Target, ribulose-phosphate 3-epimerase from a Clostridiales bacterium: MIFLSPSILAANFTMLGEQVAAAQKGGADFIHIDVMDGHFVPNISIGFPVIESLVKHFSIPLDVHLMISNPEKYATRFCEAGADYLTFHLETMKNPAPLINEIRSRGVHPSLSLRPATPIEAVFPYLDIIDMVLIMTVEPGYGGQSLIPYTLDKVRALRAEADRRGLHDFKIEIDGGVRLENIAVTTEAGANVIVMGTAVFSEHDIPAALDKLRKEAQRGAELRNKA

Starting design, an 89-residue helical minibinder: QTEREREKGSKLLDLVIETLEQVVEEVLERAKEGGDEGREFAENFLEDLIDQKEFLADFFEDAGVSEEELEEFKETFEELIETLKEELQ

In silico complex, binder last:
């Protein structure tokens, strides 16, 4: 099953409510929320007030991605704010298991993310205690980048390892550089949670854009199943 | 037991090194051909790579690789960093 997770970082914040409503009407499965602290990445984005406002007005699940240097300090607050998936970067700590368990204990789906330079094998010890892995397919904080081909090899390797363990339908999320032209390649590689920014929110007709993206994502997943 | 643990860690370390060499080659190509945007991408990747050194060294230490293998990893890692720095100067 393919999940579409439009990233509000690419939304017009003066019209955020209207654009989230359009994404929901278009059949988005999640709303992706990129939290940046200016230390882990060279940008500052959004946090608790935005998440709380979305929870107040929408029931669509929230896919929260923490790009912050101290996720252990804030994770409980993000769970309380209404995250449904809470992703933090493996690179921020030597032993992520206690934080993974804390997130799960609060009824939130724990997830780990990796920067492009971080080898996929570093996440393998944790696959049995997390619900998703987010593979960055570009460096965060830089717009207009093409998807890095090596990161699709990380997707393939993770899908193969998940299948070997019997973790069928394990959520493999990708974030960065996904467009209508390449989404089928990403789902063919084994990704099943697809973050998209401008491919959704820069479109005049957001529901129509999501419909086209879903059809192409499904086509790529069908190609993987035939192989 | 301990020998088998070191063999598994050593194989993982070799795989990671080969992967990083491939990624650095792709990043260098983007820096050469991508104008200002390609060079900015490569600069951000270099920053990320530098930041990962301690994390990866700790990861391999915990995986049971020898002190000799850890030192070889660190040397190779620094060579990859220097390769990127030379292109970006």
């Amino acid at each position: 099953m393919i999940f579409l997770s439009p990233s509000i970082l690419a939304a017009n914040f003066t019209m955020l409510g209207e654009q989230v409503a359009a994404a929901q009407k278009g059949g988005a499965d999640f709303i992706h929320i990129d939290v940046m602290d200016g230390h882990f990445v060279p940008n500052i984005s959004i946090g608790f007030p935005v998440i709380e406002s979305l929870v107040k007005h929408f029931s669509i699940p929230l896919d929260v991605h923490l790009m912050i240097s101290n996720p252990e300090k804030y994770a409980t607050r993000f769970c309380e704010a209404g995250a449904d998936y809470l992703t933090f970067h493996l690179e921020t700590m030597k032993n992520p298991a206690p934080l993974i368990n804390e997130i799960r204990s609060r009824g939130v789906h724990p997830s780990l993310s990796l920067r492009p330079a971080t080898p996929i094998e570093a996440v393998f010890p944790y696959l049995d205690i997390i619900d998703m892995v987010l593979i960055m397919t570009v460096e965060p904080g830089y717009g207009g980048q093409s998807l890095i081909p090596y990161t699709l090899d990380k997707v393939r390797a993770l899908r193969a390892e998940a299948d070997r363990r019997g973790l069928h339908d394990f959520k493999i999320e990708i974030d960065g550089g996904v467009r209508l032209e390449n989404i089928a390649v990403t789902t063919e590689a084994g990704a099943n949670v697809i973050v998209m920014g401008t491919a959704v929110f820069s479109e005049h007709d957001i529901p129509a854009a999501l419909d086209k993206l879903r059809k192409e994502a499904q086509r790529g997943a069908e190609l993987r199943n035939k192989a | 037991q301990t020998e088998r643990e070191r063999e598994k860690g050593s194989k993982l370390l070799d795989l990671v090194i080969e992967t990083l060499e491939q990624v650095v080659e792709e990043v260098l190509e983007r820096a050469k051909e991508g104008g200002d945007e390609g060079r900015e991408f490569a600069e951000n990747f270099l920053e990320d790579l530098i930041d990962q050194k301690e994390f990866l060294a700790d990861f391999f230490e915990d995986a049971g690789v020898s002190e000799e293998e850890l030192e070889e990893f660190k040397e190779t890692f620094e060579e990859l960093i220097e390769t990127l720095k030379e292109e970006l100067q």

The site on the target comprised loops at G38–P42, K94, R115–P119 and V138–G144, along with helical residues L90, E91, E121, A122, Q145–L147 and Y150. All structures were predicted, and every verdict on binding was computed from them rather than measured.

Each mutant was compared with the reference, the best design so far. Initially that was the starting design, which could not be placed reliably on the target.

## Mutant 1: T19→D, F55→V

Binder T19 lay in helix 1 and F55 in helix 2, neither with known contacts. Predicted affinity decreased. The mutant also lacked a reliable pose, so contacts offered no explanation.

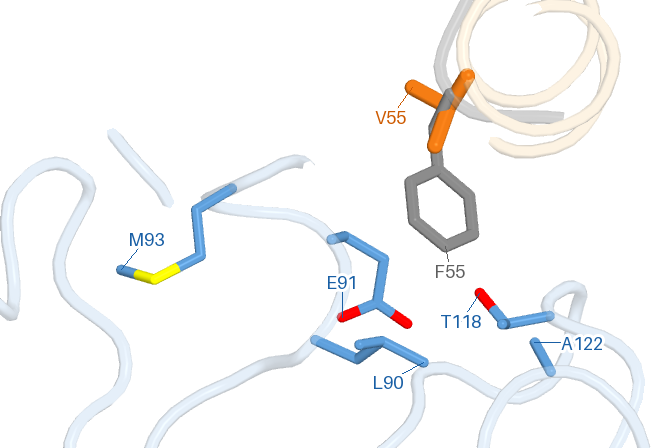
F55→V near target L90, E91, M93, T118 and A122, with the old side chain gray, the new one orange and target residues blue. Throughout, dashed lines are the polar contacts of just the one model drawn; the discussion ignores those that don't recur across predictions.

## Mutant 2: R30→F, F59→N

Helix 1 traded a charge for a ring and helix 2 a ring for an amide, both at positions without assigned partners. The pair decreased predicted affinity. Placement stayed uncertain, leaving the cause open.

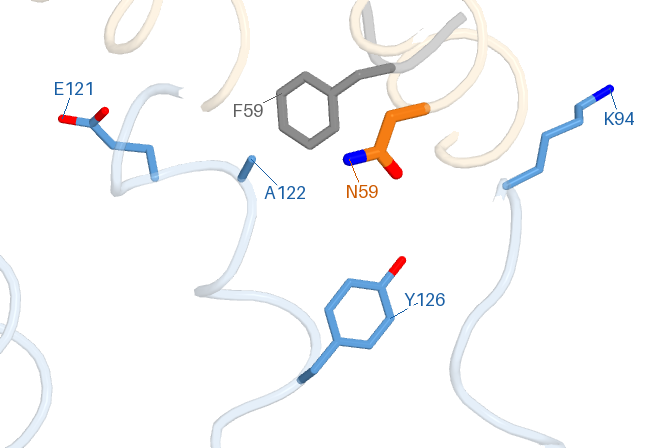
F59→N near target K94, E121, A122 and Y126.

## Mutant 3: E40→D, F59→H

Neither of these helix 2 residues had established contacts. Predicted affinity was essentially unchanged, and the shorter acid and more polar ring produced no dependable pose.

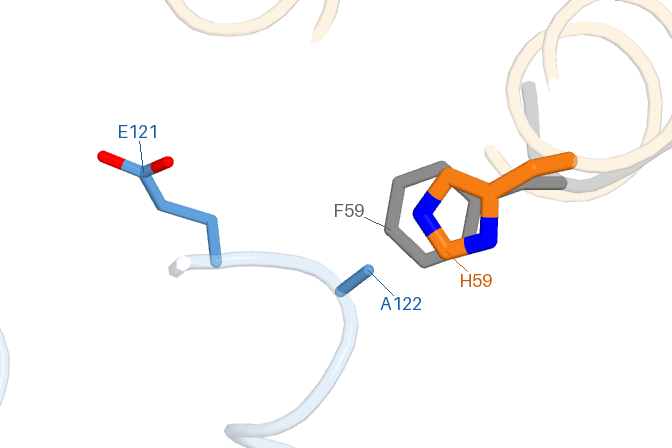
F59→H near target E121 and A122.

## Mutant 4: R30→K, F45→V, Q52→V

R30 in helix 1 and F45 and Q52 in helix 2 likewise had no defined partners. Predicted affinity held level. Contacts did emerge: K30 grazed target G144, V45 met target E139, and V52 lay against target E91 and R115. They were not enough to displace the reference.

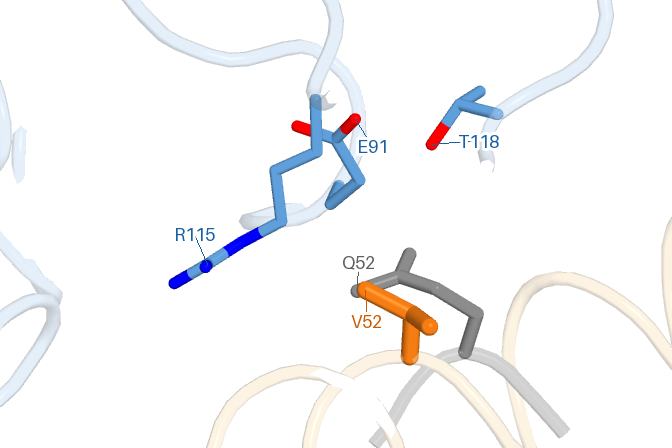
Q52→V near target E91, R115 and T118.

## Mutant 5: L20→N, F41→K

Two hydrophobic residues with unknown contacts, one in each of the first two helices, became polar. A decrease in predicted affinity followed. Lost nonpolar packing was a possible cause, but there was no trustworthy pose to check.

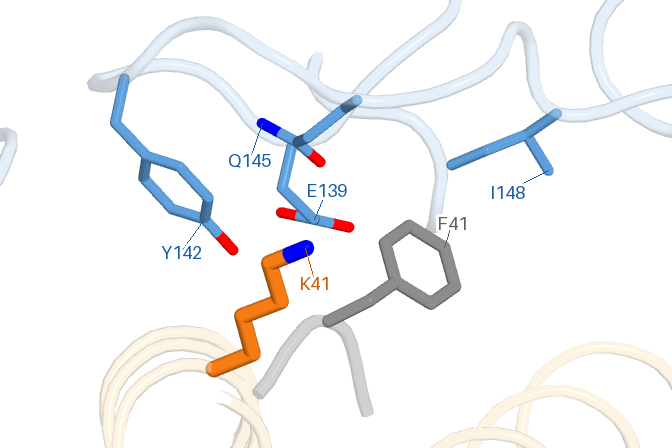
F41→K near target E139, Y142, Q145 and I148.

## Mutant 6: L20→F

L20, still without an assigned partner, was enlarged on its own. Predicted affinity stayed about the same. F20 rested on target A117, suggesting that another hydrophobic side chain was tolerated here, and the starting design remained the reference.

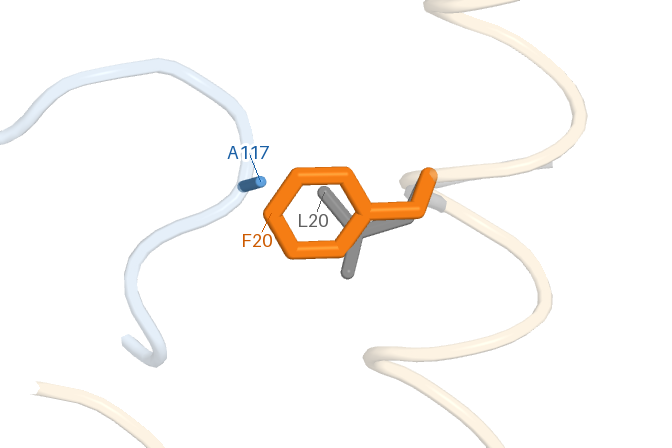
L20→F beside target A117, with the old binder overlaid on the new pose.

## Mutant 7: N44→A, E47→Y, D51→Q

These three polar residues ran along helix 2, with no contacts yet defined. Predicted affinity increased, and the mutant became the reference.

Y47 hydrogen-bonded to the backbone of target H39 and packed against V41 and P42. Q51 leaned on target R115, while A44 had no persistent partner. Tyrosine plausibly suited this loop by offering both a ring for nonpolar side chains and a hydroxyl for the backbone, though no substitution was tested separately.

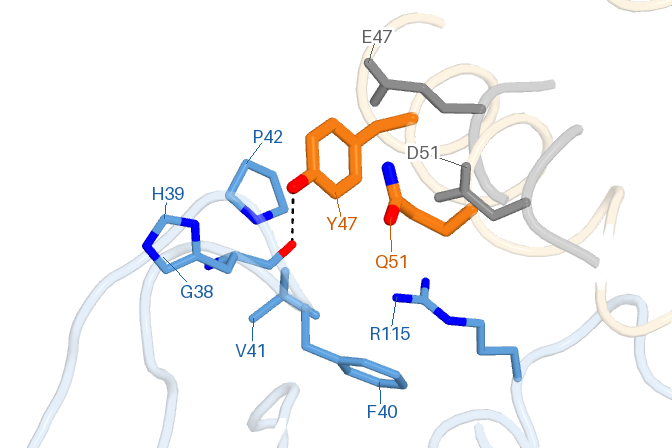
E47→Y and D51→Q near target G38–P42 and R115.

## Mutant 8: E26→K

E26, in helix 1, hydrogen-bonded to target S146. Reversing its charge decreased predicted affinity. K26 found no lasting partner and the binder shifted, separating V23 from target L147 and F41 from target V138 and Y142. The carboxylate had probably anchored the helix by accepting a hydrogen bond, which lysine's charged amine cannot do.

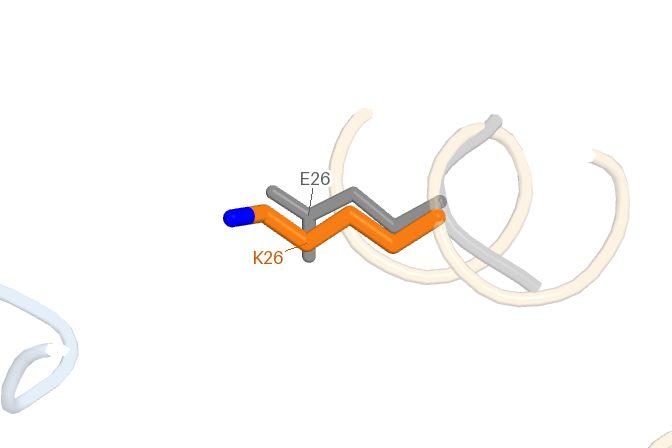
E26→K, with the old binder overlaid on the new pose and no target residue close enough to draw.

## Mutant 9: D48→E, L56→F

In helix 2, D48 formed a salt bridge with target R115, and L56 touched target P119. Predicted affinity decreased.

E48 kept the bridge and reached target F40, while F56 spread across target A117, T118 and P119. However, the pose moved, pulling V23 off target L147 and F41 off V138 and L147. The added bulk may have cost more packing elsewhere than it supplied locally.

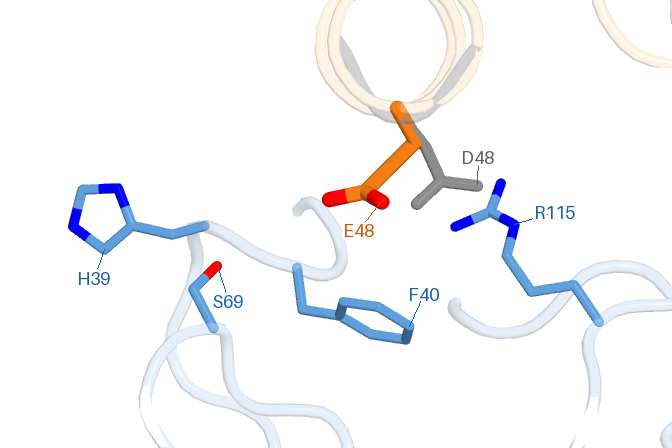
D48→E near target H39, F40, S69 and R115, with the old binder overlaid on the new pose.

## Mutant 10: F45→L

F45, in helix 2, had no consistent target contact. Leucine made little difference to predicted affinity. L45 touched target E139 and A44 reached target Y142, but D48 came near the like-charged E139, and V23 and F41 lost packing. Gains and losses apparently cancelled, and the reference stood.

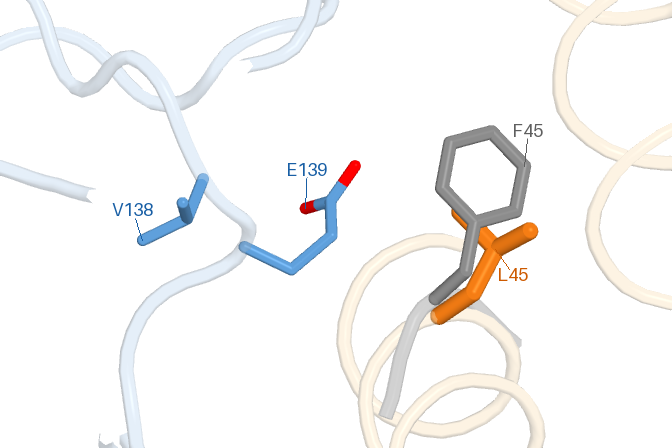
F45→L near target V138 and E139.

## Mutant 11: L12→K

L12, early in helix 1, lay against target P119 and E121. With lysine there, predicted affinity decreased. K12 retained P119 and formed a salt bridge with E121, yet the binder moved, and V23 and F41 again lost hydrophobic contacts. An exposed ion pair was probably poor compensation for that packing.

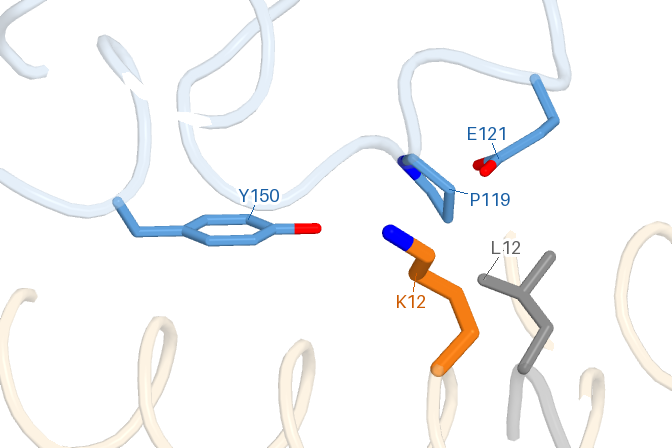
L12→K near target P119, E121 and Y150.

## Mutant 12: G38→A

G38, near the start of helix 2, made no regular contact with the target. Predicted affinity increased greatly, and A38 was carried into the reference.

The backbone of A38 hydrogen-bonded to that of target P140, and binder R30 also settled against P140. V23 gave up target L147, and F41 gave up Y142 and L147. Alanine favors a helix more than glycine does, so it may have steadied this segment in a shape that fitted the target loop.

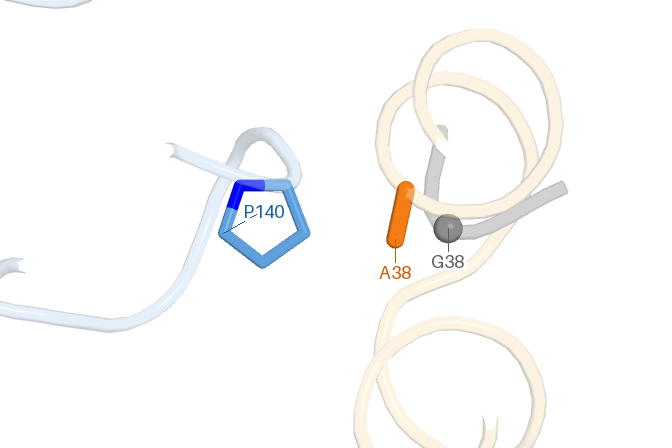
G38→A beside target P140, with the old binder overlaid on the new pose.

## Mutant 13: T19→I, V23→Y, F77→W

T19 and V23 in helix 1 both rested on target Y150, whereas F77 in helix 3 had no stable target contact. The result was a large decrease in predicted affinity.

I19 stayed on Y150, Y23 instead met target P116 and I148, and W77 remained unengaged. R30 and F41 lost target P140, F41 also lost V138, and D48 approached target E139. Larger side chains may have crowded the interface, but their separate effects were unresolved.

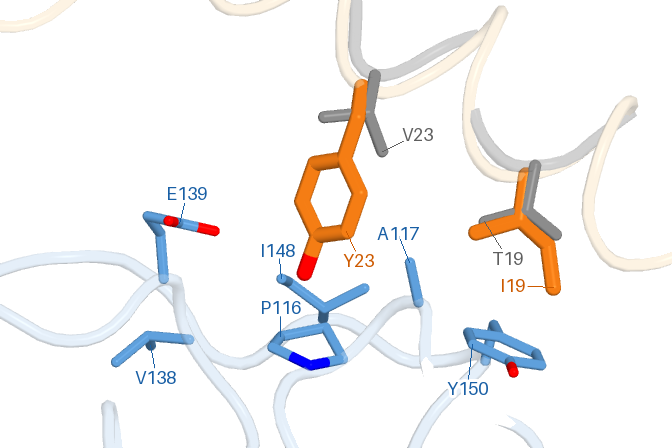
V23→Y and T19→I near target P116, A117, V138, E139, I148 and Y150, with the old binder overlaid on the new pose.

## Mutant 14: E37→K, F45→V

In helix 2, E37 brushed target P140, G141 and Y142, and F45 now packed against target P116. Predicted affinity decreased sharply.

K37 made a backbone hydrogen bond with Y142, and V45 only skimmed target E139. The binder shifted, with E40 and F41 gaining Y142 while V23, R30 and F41 lost other contacts. Either the charge reversal or the loss of the ring on P116 could have unseated it.

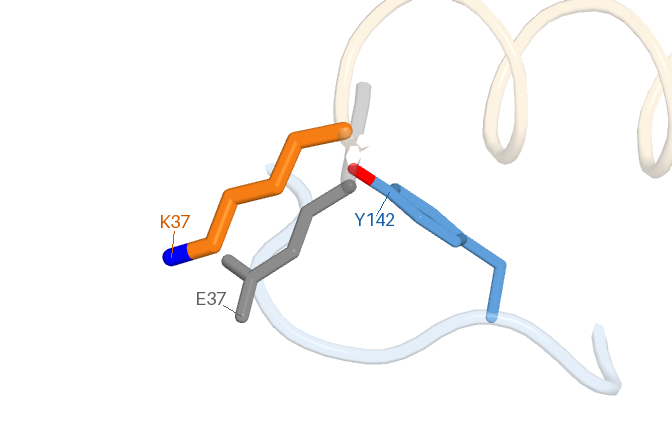
E37→K beside target Y142, with the old binder overlaid on the new pose.

## Mutant 15: E3→P, L20→Q

Both positions were in helix 1, where E3 had no steady partner and L20 contacted target A117. Together the substitutions caused a steep decrease in predicted affinity.

P3 stayed clear of the target. Q20 kept A117 and hydrogen-bonded to target Y150, but the pose changed and R30 and F41 left target P140. A polar amide probably suited the methyl group of A117 poorly, although proline might also have disturbed the helix.

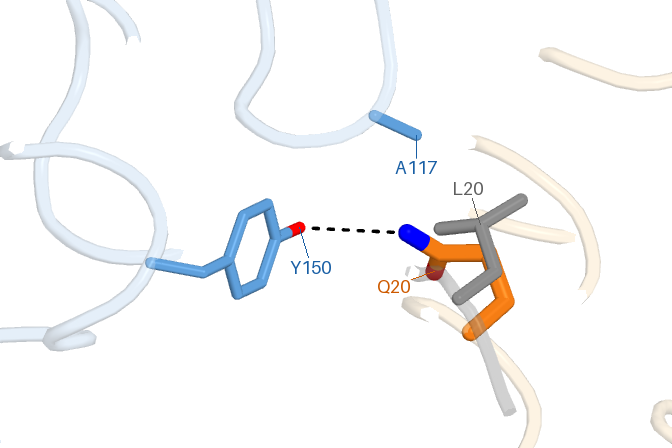
L20→Q near target A117 and Y150.

## Mutant 16: D48→E, Q52→V

D48 formed a salt bridge with target R115 and touched P116. One turn along helix 2, Q52 packed against target R115 and A117 and hydrogen-bonded to T118 and the A117 backbone. Predicted affinity increased, making this the new reference.

E48 kept the salt bridge, and both it and V52 packed against R115. Helix 1 rearranged its contacts: L15 gained target Y150 and V23 moved from Y150 to S146 and L147, while V16 left target P119 and R30 left P140. Better overall seating may have outweighed the lost hydrogen bonds. Each substitution had appeared earlier in other combinations without a gain, so neither could be credited alone.

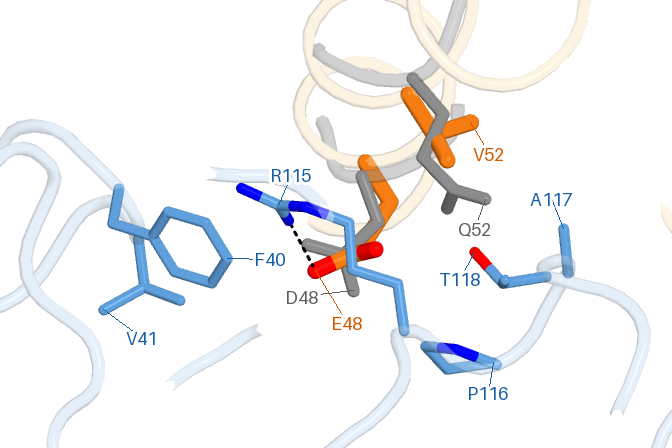
Q52→V and D48→E near target F40, V41 and R115–T118.

## Mutant 17: L20→Q, E48→D

L20 sat against target A117, and E48 paired with target R115. Predicted affinity decreased by a wide margin.

Q20 still touched A117. D48 kept the salt bridge but also pressed against the negatively charged target E139. Along helix 1, L15 lost target Y150, V23 lost S146 and E26 lost G143. Charge repulsion may have contributed, and every mutant with a polar residue at position 20 had fared worse, though always alongside another substitution.

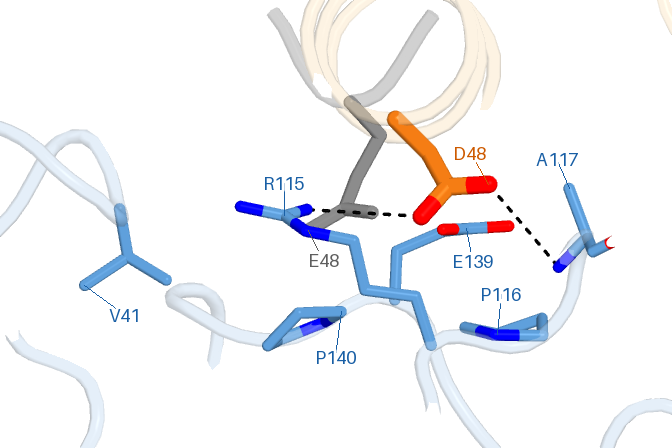
E48→D near target V41, R115, P116, A117, E139 and P140.

## Final design

Mutant 16 was the best overall, with a confidently modelled interface and far higher predicted affinity than the start. It carried G38→A, N44→A, E47→Y, D48→E, D51→Q and Q52→V, all in helix 2.

Final sequence: QTEREREKGSKLLDLVIETLEQVVEEVLERAKEGGDEAREFAEAFLYELIQVKEFLADFFEDAGVSEEELEEFKETFEELIETLKEELQ

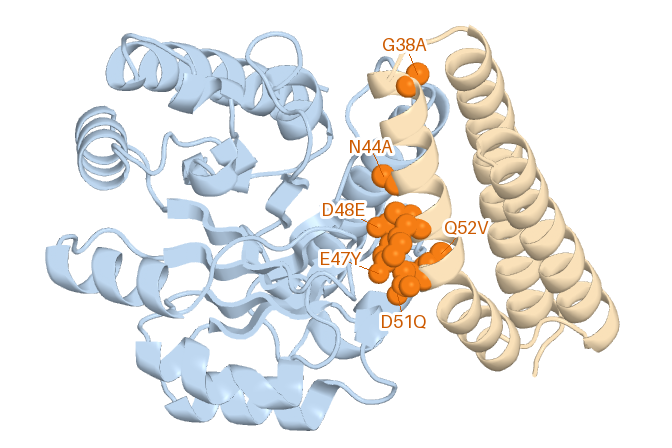
The final complex, with the target pale blue, the binder pale orange and side chains that differ from the start as orange spheres.

## What the predictions favored

On binder helix 1, the predictions favored nonpolar packing: L12 on target E121, L15 and T19 on Y150, L20 on A117, and a compact V23 on S146 and L147. Hydrogen bonds flanked this surface, from Q22 and E26 to target S146 and from R30 to the G141 backbone.

On helix 2, they favored alanine at 38, with E37 hydrogen-bonding to target Y142 and the F41 ring against V138, Y142 and G144. Y47 engaged the target's H39–P42 loop, and the acid E48 joined Q51 and V52 around target R115. Farther along, F55 and F59 covered the target patch formed by L90, E91, T118, P119, E121 and A122, and D58 paired with target K94.

The clearest things to avoid were lysine at 12 or 26 and glycine at 38, each compared in isolation. Combined substitutions also argued against polar residues at 20, extra bulk at 23 or 56, and an acid close to target E139. A new hydrogen bond or salt bridge did not raise predicted affinity when the binder shifted off its existing packing.